The target here is a PAS domain-containing protein from the marine alga Emiliania huxleyi; PAS domains are a widespread family of small sensory modules. The stretch modelled may be a single domain of the whole protein.

Target sequence: MASIVLDQGERIVAVNSAWTRLCGFSANEALGSSPKLLQGPKTDTREARAFAEACRLGSASTTLTNYRKDGSPFTHRIRSRRVLDASGRVYYLSEGREVHGGPAGR

The binder is an antibody Fv, a heavy-chain variable domain (HC) paired with a light-chain variable domain (LC). Its residues are numbered sequentially along each chain, not by an antibody numbering scheme.

Starting design: VH: EVQLQQSGADLVKPGASVKLSCTASGFTVTSYFIHWVKQRPEQGLEWIGRIYTKLGDIKYDPKFQGKATITTDTSSNTAYLQLSSLTSEDTAVYYCASGVTIPRLGMRYWGQGTSVTVSS VL: DIQMTQSPASLSASVGETVTITCRASGNVDFFVAWYQQKQGKSPQLLVYSASKLADGVPSRFSGSGSGTQYSLKINSLQPEDFGSYYCQHVDWEPSTFGGGTKLEIK

Predicted structure:
């Protein structure tokens, strides 16, 4: 499962190899950046904003058109949840996958 | 190794058109973003526009709408910048550039530049 | 639509000094700012992308910072090869915009 971890400021602090394969960005390119890195011309930015706001309240899921490093779009199903570490610091754990749904996926 | 090789200098008359070329090696020009940049000695760098042929996506700075036309040719792995109705204001060096990535990561690779001189 | 206001337009400094060049964006650019160096007679070269990330091969004496509408390029301990022109750029899927440039000259 492609995964990232965001800090309280919503900056990427960890990615796994599945995320790198899905999105095309190296860990070096992603770490310290914003998840907005994946957004592009057809991304519904109001939905992305609503998703981020819901995640700050606990957890949420969304489906967005996002973009790989090479500029190709994909349908990105994302689930994220707010968690605390032992010191009380806030993180967001996000999992995502590409959805290949078309009419046949009904 | 990624390289962008541009066509040689042009001396052209006012009112004419010119077509500049930018040939890529190390990547496929139609699969990534190609940008064009103008530089006059007095004005620094000006972004003209870019093309992403894979999605048919072409964007221009409003100042270059109607002046510049950006195209690609897959068989020669070449991007082109055509400038129409040339005036002395078009006298500049023109660069092609690419990050071989989405636009938000900047332009890592640059051609050597093509000097265009519009003489009256 | 975003305009990048770069300052100063020119700057004189000695080898070994530290200098800072700034860019102000006319609106929020979400860290999507690049910095370029151009030596006289040569093509621009990418120094920094995503506001603070060094491009491969760029010396660590260069650093970028900023957020929102305010961004900076800092050059610690200037070397002779650092003199030239510097440009910031808002980089986006929509039209991109360069700052006006800063000419860094030897004092």
């Amino acid at each position: 499962m492609a995964s990232i971890v965001l800090d309280q400021g919503e900056r990427i602090v960890a990615v796994n190899s599945a995320w790198t394969r899905l999105c095309g960005f190296s860990a070096n390119e992603a770490l310290g950046s914003s998840p907005k890195l994946l957004q592009g011309p057809k991304t519904d930015t109001r939905e992305a904003r609503a998703f981020a706001e819901a995640c700050r309240l606990g957890s949420a899921s969304t489906t967005l058109t996002n973009y790989r490093k090479d500029g190709s779009p994909f349908t990105h199903r994302i689930r994220s949840r707010r968690v605390l570490d032992a010191s009380g610091r806030v993180y967001y754990l996000s999992e995502g996958r590409e959805v290949h749904g078309g009419p046949a996926g009904r | 190794e990624v390289q962008l090789q541009q066509s040689g200098a042009d001396l052209v008359k006012p009112g004419a058109s010119v077509k500049l070329s930018c040939t890529a090696s190390g990547f496929t020009v139609t699969s990534y973003f190609i940008h064009w940049v103008k530089q006059r000695p007095e004005q620094g760098l000006e972004w003209i526009g870019r093309i992403y042929t894979k999605l048919g996506d072409i964007k221009y700075d409003p100042k270059f709408q109607g002046k510049a036309t950006i195209t690609t040719d897959t068989s020669s792995n070449t991007a082109y910048l055509q400038l129409s109705s040339l005036t002395s204001e078009d006298t500049a060096v023109y660069y092609c550039a690419s990050g071989v990535t989405i636009p938000r990561l900047g332009m890592r690779y640059w051609g050597q530049g093509t000097s265009v001189t519009v003489s009256s | 639509d975003i305009q990048m206001t770069q300052s100063p337009a020119s700057l004189s400094a000695s080898v070994g000094e530290t200098v800072t060049i700034t860019c102000r964006a006319s609106g929020n650019v979400d860290f999507f700012v690049a910095w370029y160096q151009q030596k006289q007679g040569k093509s621009p070269q990418l120094l920094v992308y995503s506001a603070s990330k060094l491009a491969d091969g760029v010396p660590s004496r260069f650093s970028g910072s900023g957020s929102g509408t305010q961004y900076s390029l800092k050059i610690n301990s200037l070397q002779p090869e650092d003199f030239g022109s510097y440009y910031c750029q808002h980089v986006d899927w929509e039209p991109s915009t360069f700052g006006g440039g800063t000419k860094l000259e030897i004092k």

The structures and outcomes below are all computed, and a model's view of binding may not match what an experiment would show.

In its modelled pose, the starting design sits across a surface built from both helical and strand residues of the target. HC CDR3 lies at the centre. There I102 packs on target F25 and K69 and pairs backbone to backbone with K69, L105 packs on F25, the T101 side chain hydrogen-bonds to the backbone of K69, and the R104 side chain does the same with K36 and Q39. HC Y32 and Y52 reach D70, Y52 also covers G71, and L55 rests on P73. From the light chain, W93 covers G40, P41, Y67 and G71 and hydrogen-bonds to the backbone of Q39. LC D30 forms a salt bridge with target K36, F32 packs on K36 and L37, F31 lies against R11, and K53 hydrogen-bonds to the backbone of N28 and L31. This is the first working design, and each variant is compared with the working design of its moment.

Under HC T101->D together with LC F32->Y, binding to the target is predicted to be far worse, and the working design stays as it is. T101 contributes a side-chain hydrogen bond and packing at target K69, while F32 packs on K36 and L37. The model finds no trustworthy placement for the variant, so no replacement contacts can be read. An acid near K69 might be expected to help on charge alone, so the old contacts do not explain the result, and the two edits cannot be separated.

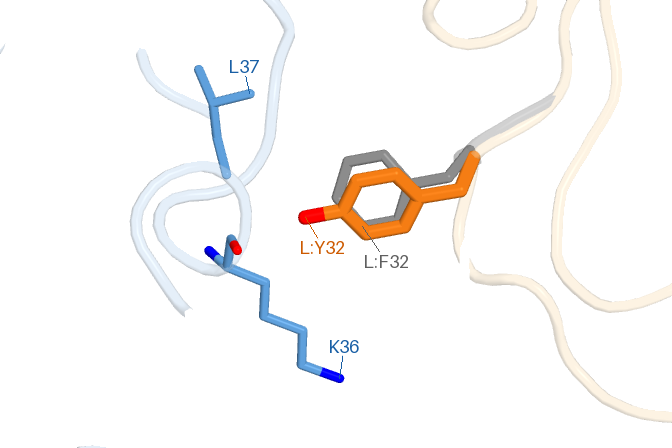
LC F32->Y beside target residues K36 and L37, with the variant laid onto the earlier pose; the old side chain is gray, the new one orange and the target's residues blue. In every panel, a dashed line is a polar contact in that particular model; the discussion ignores those that don't recur across predictions.

With HC I102->L and LC W93->Y introduced, the predicted affinity of the binder for the target falls sharply, and neither edit is kept. I102 packs on target F25 and K69 and shares a backbone pairing with K69; W93 spreads over G40, P41, Y67 and G71 and bonds to the backbone of Q39. The modelled pose of the variant is too uncertain to show what takes their place. Tyrosine offers a smaller aromatic surface than tryptophan, which may weaken that broad contact, but the share owed to each edit is unknown.

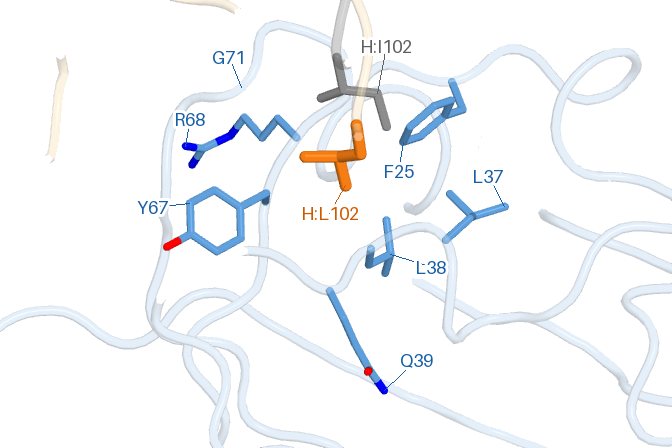
HC I102->L, with target residues F25, L37, L38, Q39, Y67, R68 and G71.

With HC R104->H installed, the binder is expected to prove a far inferior one, and the arginine remains in the working design. The R104 side chain hydrogen-bonds to the backbone of target K36 and Q39. Histidine is shorter, and probably cannot replace both bonds. That is an inference, since the variant settles into no reliable pose from which its contacts could be checked.

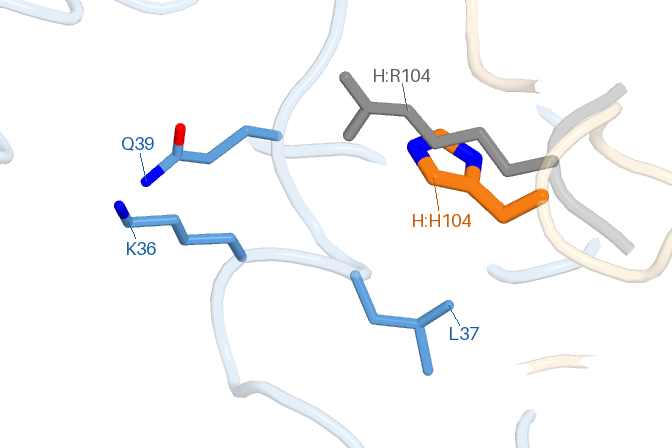
HC R104->H, with target residues K36, L37 and Q39.

Under HC L105->I paired with LC F32->S, binding to the target is predicted to be much worse, and the working design is unchanged. L105 packs on target F25, and F32 on K36 and L37. Serine is small and polar, so it would give up most of the greasy surface of F32, whereas isoleucine matches leucine in size and differs only in shape. The pose is again unresolved, and the pair leaves open which edit does the damage.

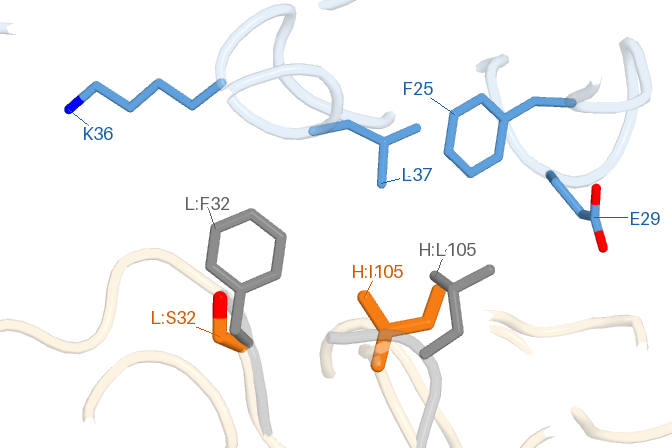
HC L105->I and LC F32->S, laid onto the earlier pose, with target residues F25, E29, K36 and L37.

With LC F32->E and LC W93->I introduced, the modelled affinity of the binder for the target drops by a large margin, and both edits are set aside. F32 sits on target K36 and L37, and W93 covers G40, P41, Y67 and G71 while bonding to the backbone of Q39. Isoleucine has neither the aromatic breadth of tryptophan nor a side-chain group that can hydrogen-bond, a likely part of the loss. The contribution of the glutamate cannot be told apart, and no dependable pose emerges to help.

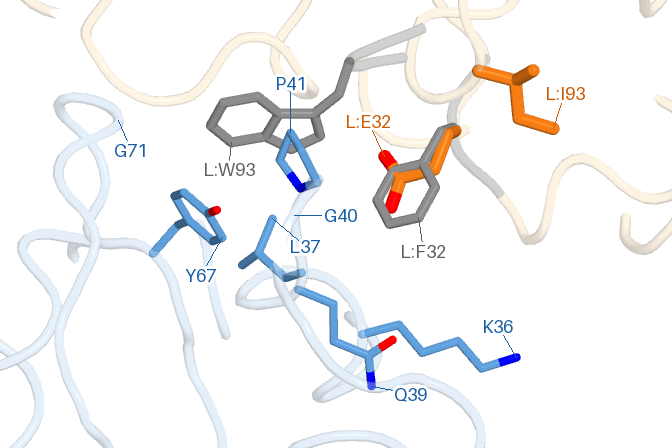
LC W93->I and LC F32->E, laid onto the earlier pose, with target residues K36, L37, Q39, G40, P41, Y67 and G71.

With HC L55->E and HC R104->H installed, the binder is predicted to prove greatly inferior, so the working design stands. L55 packs on target P73, at the edge of the site, and R104 holds the backbone of K36 and Q39. The histidine edit alone gives a similarly large predicted loss, so it could account for this one by itself. What the glutamate does at P73 stays hidden, because the model offers no firm pose.

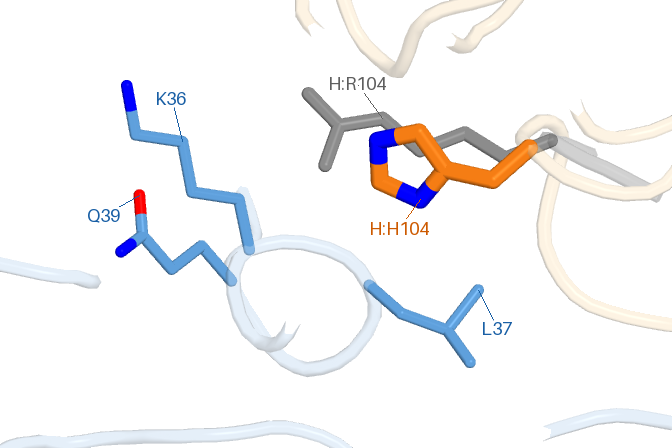
HC R104->H in the variant that also carries HC L55->E, with target residues K36, L37 and Q39.

Under HC I102->L alone, binding to the target is computed to be far worse, and I102 is retained. This isolates one half of an earlier pair and shows that the leucine is enough to produce a large predicted loss. I102 packs on target F25 and K69 beside its backbone pairing with K69. Leucine is equally greasy and equally large, so the likeliest difference is where the side chain branches, which may suit this tight spot poorly. No confident placement is available to test that.

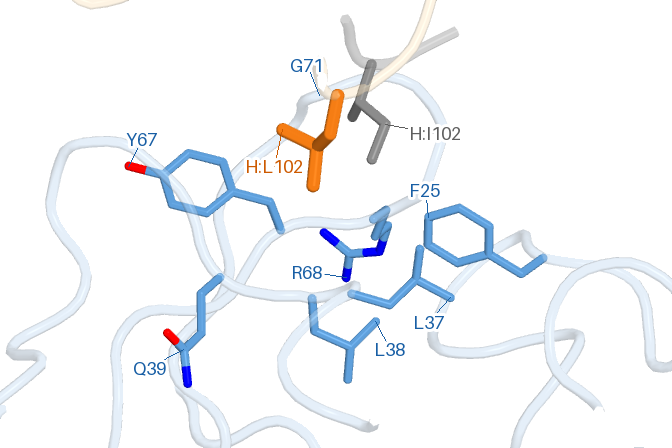
HC I102->L as a single edit, with target residues F25, L37, L38, Q39, Y67, R68 and G71.

With HC Y32->F and LC F32->N introduced, the predicted affinity of the binder for the target holds about steady, and the working design is not replaced. HC F32 still packs on target D70, as Y32 does, while LC N32 loses the steady contact with K36 and L37. Elsewhere HC T101 gives up its hydrogen bond to K69 and LC D30 its salt bridge with K36, but HC R104 now bonds to the backbone of L37 and HC L105 packs on K69. These gains may roughly balance the losses.

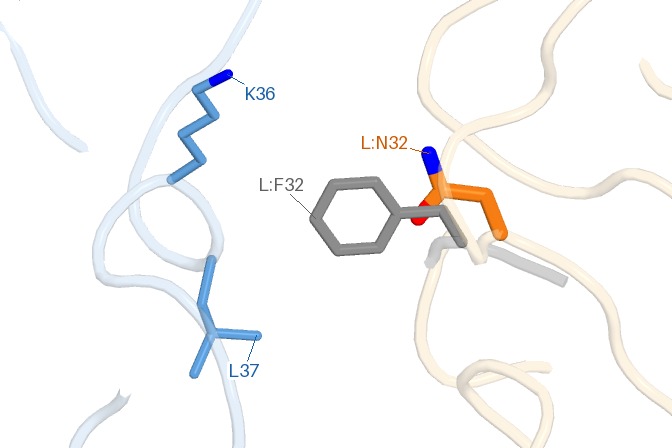
LC F32->N, with target residues K36 and L37.

With HC T101->G installed, the binder is predicted to prove superior, and this edit is carried forward. T101 hydrogen-bonds to the backbone of target K69 and packs on it; G101, having no side chain, makes only a marginal contact there. In exchange, L105 now packs on K69 as well as F25. The smaller residue may leave room for L105 to settle in, which would repay the lost bond.

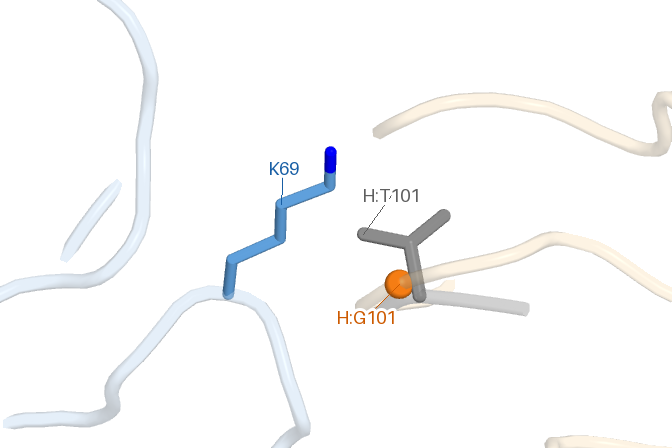
HC T101->G, with target residue K69.

Under HC L105->I, tried alone on the new working design, binding to the target is predicted to be far worse, and L105 stays. The leucine now packs on both target F25 and K69. Isoleucine keeps the size and the greasy character, so the branched shape is again the probable difference. The variant's pose is not reliable enough to show how the contact fails.

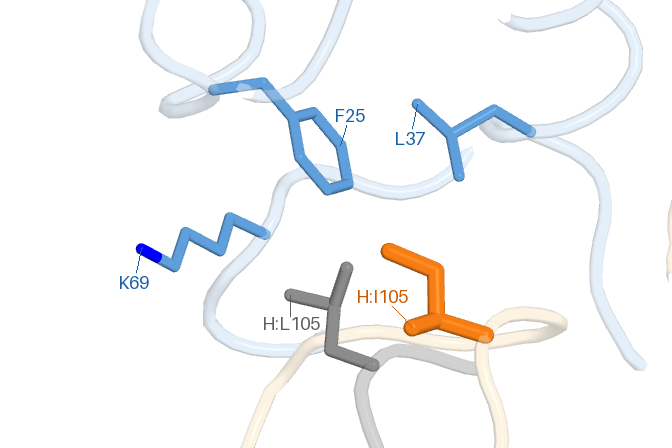
HC L105->I as a single edit, with target residues F25, L37 and K69.

With HC Y32->R introduced, the predicted affinity of the binder for the target rises, and the arginine joins the working design. In the model of the current design Y32 has no steady contact with the target, and R32 has none either. The one recorded change is distant: LC K53 now packs on target E29, an oppositely charged partner. The contacts do not explain how an edit at HC 32 brings this about.

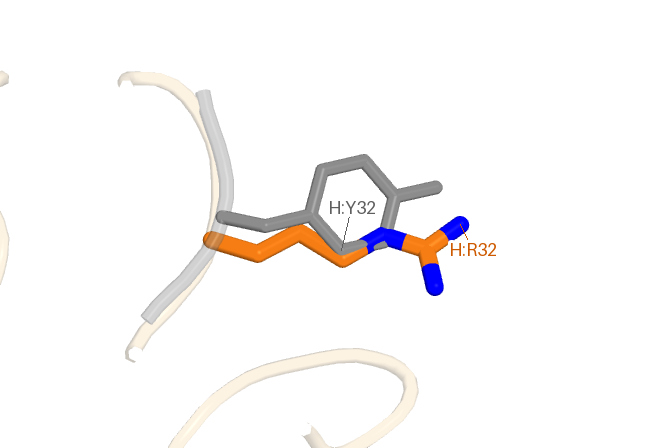
HC Y32->R, where no target residue is close enough to be drawn.

With HC R104->F and LC F31->G installed, the binder is expected to prove roughly equivalent, and the working design is kept. R104 loses its hydrogen bonds to the backbone of target K36 and Q39, but F104 packs on L37 instead. LC G31 no longer touches R11, and K53 drops its bond to the backbone of N28. A greasy contact at L37 probably offsets part of what the arginine gave, though the paired edits blur the account.

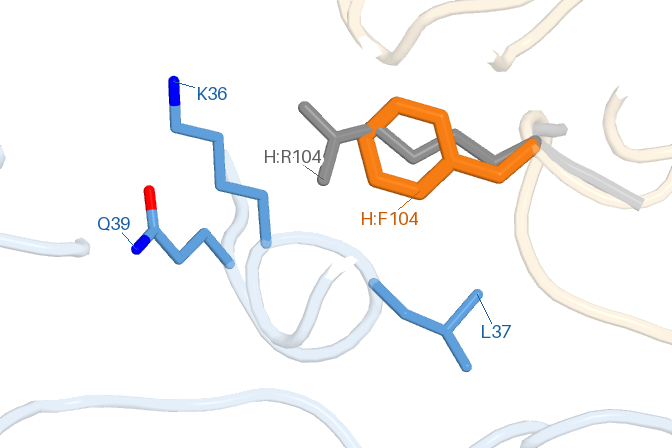
HC R104->F, with target residues K36, L37 and Q39.

Under HC L105->S combined with LC W93->Y, binding to the target is modelled as far worse, and both original residues remain. L105 packs on target F25 and K69; W93 covers G40, P41, Y67 and G71 and bonds to the backbone of Q39. Serine is too small and polar to replace the leucine's greasy contact, which probably contributes. With no settled pose, the effect of the tyrosine cannot be separated.

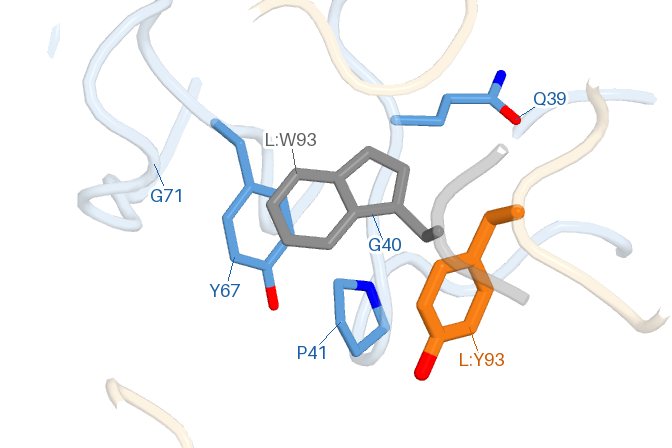
LC W93->Y, with target residues Q39, G40, P41, Y67 and G71.

With HC L55->E and LC F31->G introduced, the predicted affinity of the binder for the target climbs, and both edits enter the working design. L55 packs on target P73 alone, whereas E55 packs on S72 and P73. LC F31 gives up its contact with R11, and G31 makes none. Nearby, LC K53 trades its bond to the backbone of N28 for packing on that residue and a hydrogen bond to S33. A charged side chain probably suits the polar edge at S72 better than leucine, but the gain belongs to the pair.

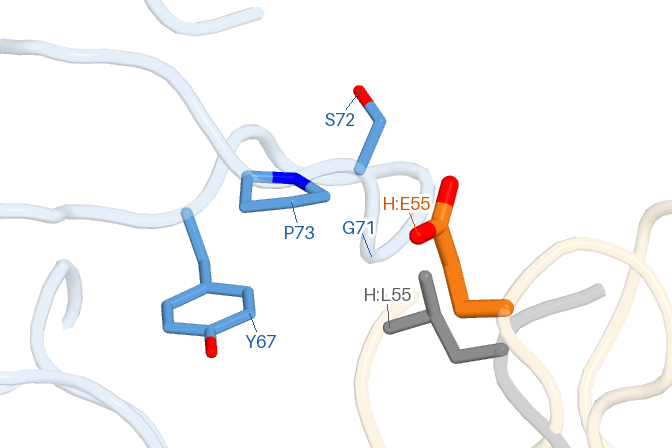
HC L55->E, with target residues Y67, G71, S72 and P73.

With HC G101->E installed, the binder is predicted to prove far inferior, and the glycine stays. G101 hardly meets target K69, while E101 packs on both K69 and D70. More contact therefore does not mean better predicted binding here. The acid's closeness to D70, which is also negative, is a likely cost, and HC F33 loses its packing on G71.

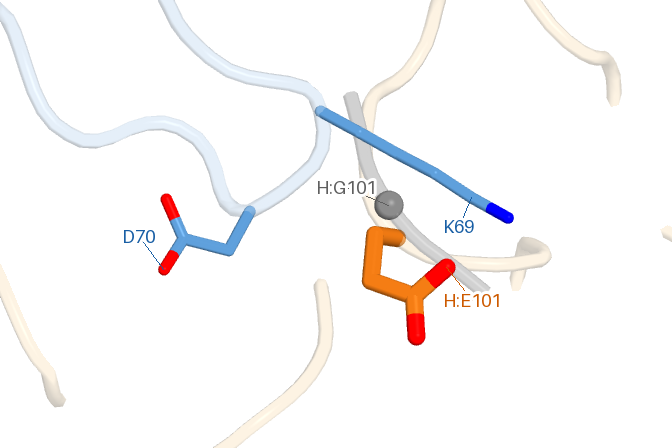
HC G101->E, with target residues K69 and D70.

Under LC W93->I alone, binding to the target is predicted to be worse, though the drop is less severe than many above, and W93 is retained. The tryptophan's bond to the backbone of Q39 and its packing on G40, P41, Y67 and G71 all vanish, and I93 holds no steady contact. HC R104 now packs on L37, LC F32 on S34, and LC D92 forms a salt bridge with K36. These new contacts evidently do not make up for the lost aromatic surface in the model.

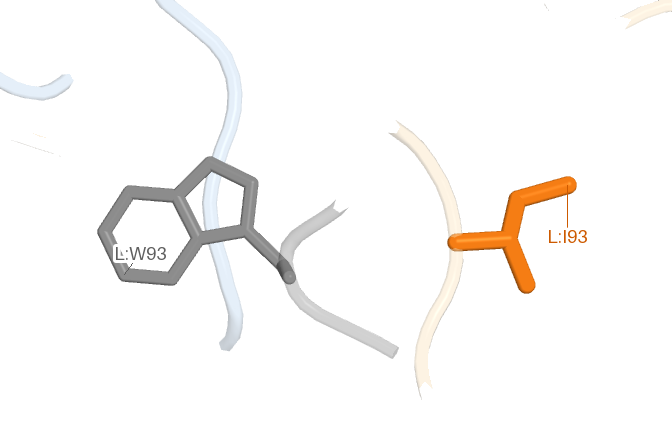
LC W93->I, with the old binder laid onto the new pose and no target residue close enough to be drawn.

The best design overall is therefore the one that carries HC T101->G, HC Y32->R, HC L55->E and LC F31->G. It is predicted to bind far better than the starting design, with a confidently modelled interface.

Final design: VH: EVQLQQSGADLVKPGASVKLSCTASGFTVTSRFIHWVKQRPEQGLEWIGRIYTKEGDIKYDPKFQGKATITTDTSSNTAYLQLSSLTSEDTAVYYCASGVGIPRLGMRYWGQGTSVTVSS VL: DIQMTQSPASLSASVGETVTITCRASGNVDGFVAWYQQKQGKSPQLLVYSASKLADGVPSRFSGSGSGTQYSLKINSLQPEDFGSYYCQHVDWEPSTFGGGTKLEIK

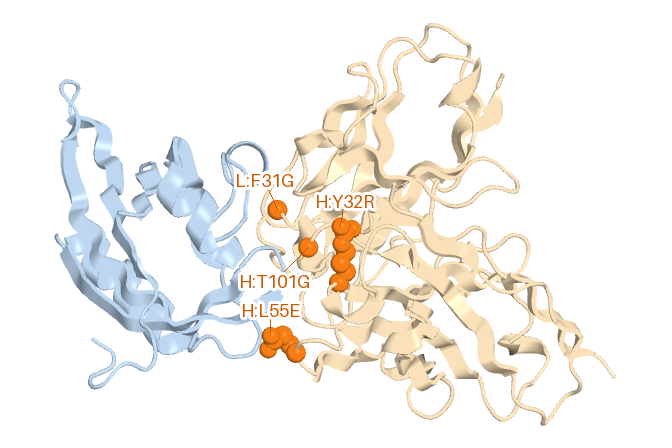
The whole final complex, target pale blue and binder pale orange, with the side chains that differ from the start as orange spheres.

Taken together, the predictions favor a binder that meets this target with a closely fitted greasy core and a polar, charge-matched rim. The core is HC CDR3 against target F25 and K69. Position 102 favors isoleucine and position 105 leucine, since exchanging either for the other's side chain, as a single edit, costs a great deal. Position 101 favors glycine: threonine is predicted to be weaker and glutamate far worse, while aspartate fails only in company with another edit. The acid is best avoided this close to D70.

LC 93 favors a broad aromatic side chain that can also hydrogen-bond, to cover G40, P41, Y67 and G71 and reach Q39. Isoleucine alone is worse there, and tyrosine appears only in poor pairs. HC 104 favors arginine over histidine, although phenylalanine, tested with LC F31->G, comes out about even by resting on L37. At the rim, glutamate at HC 55 beside S72 and P73 and glycine at LC 31 are favored as a pair, with their separate merits unknown. Arginine at HC 32 is favored without a visible reason.

LC 32 is less clear. Asparagine is tolerated alongside HC Y32->F, and the poor results with tyrosine, serine and glutamate all come with second edits. LC K53 beside E29 and LC D30 beside K36 are never varied, but their opposite charges suit those neighbours and look worth keeping.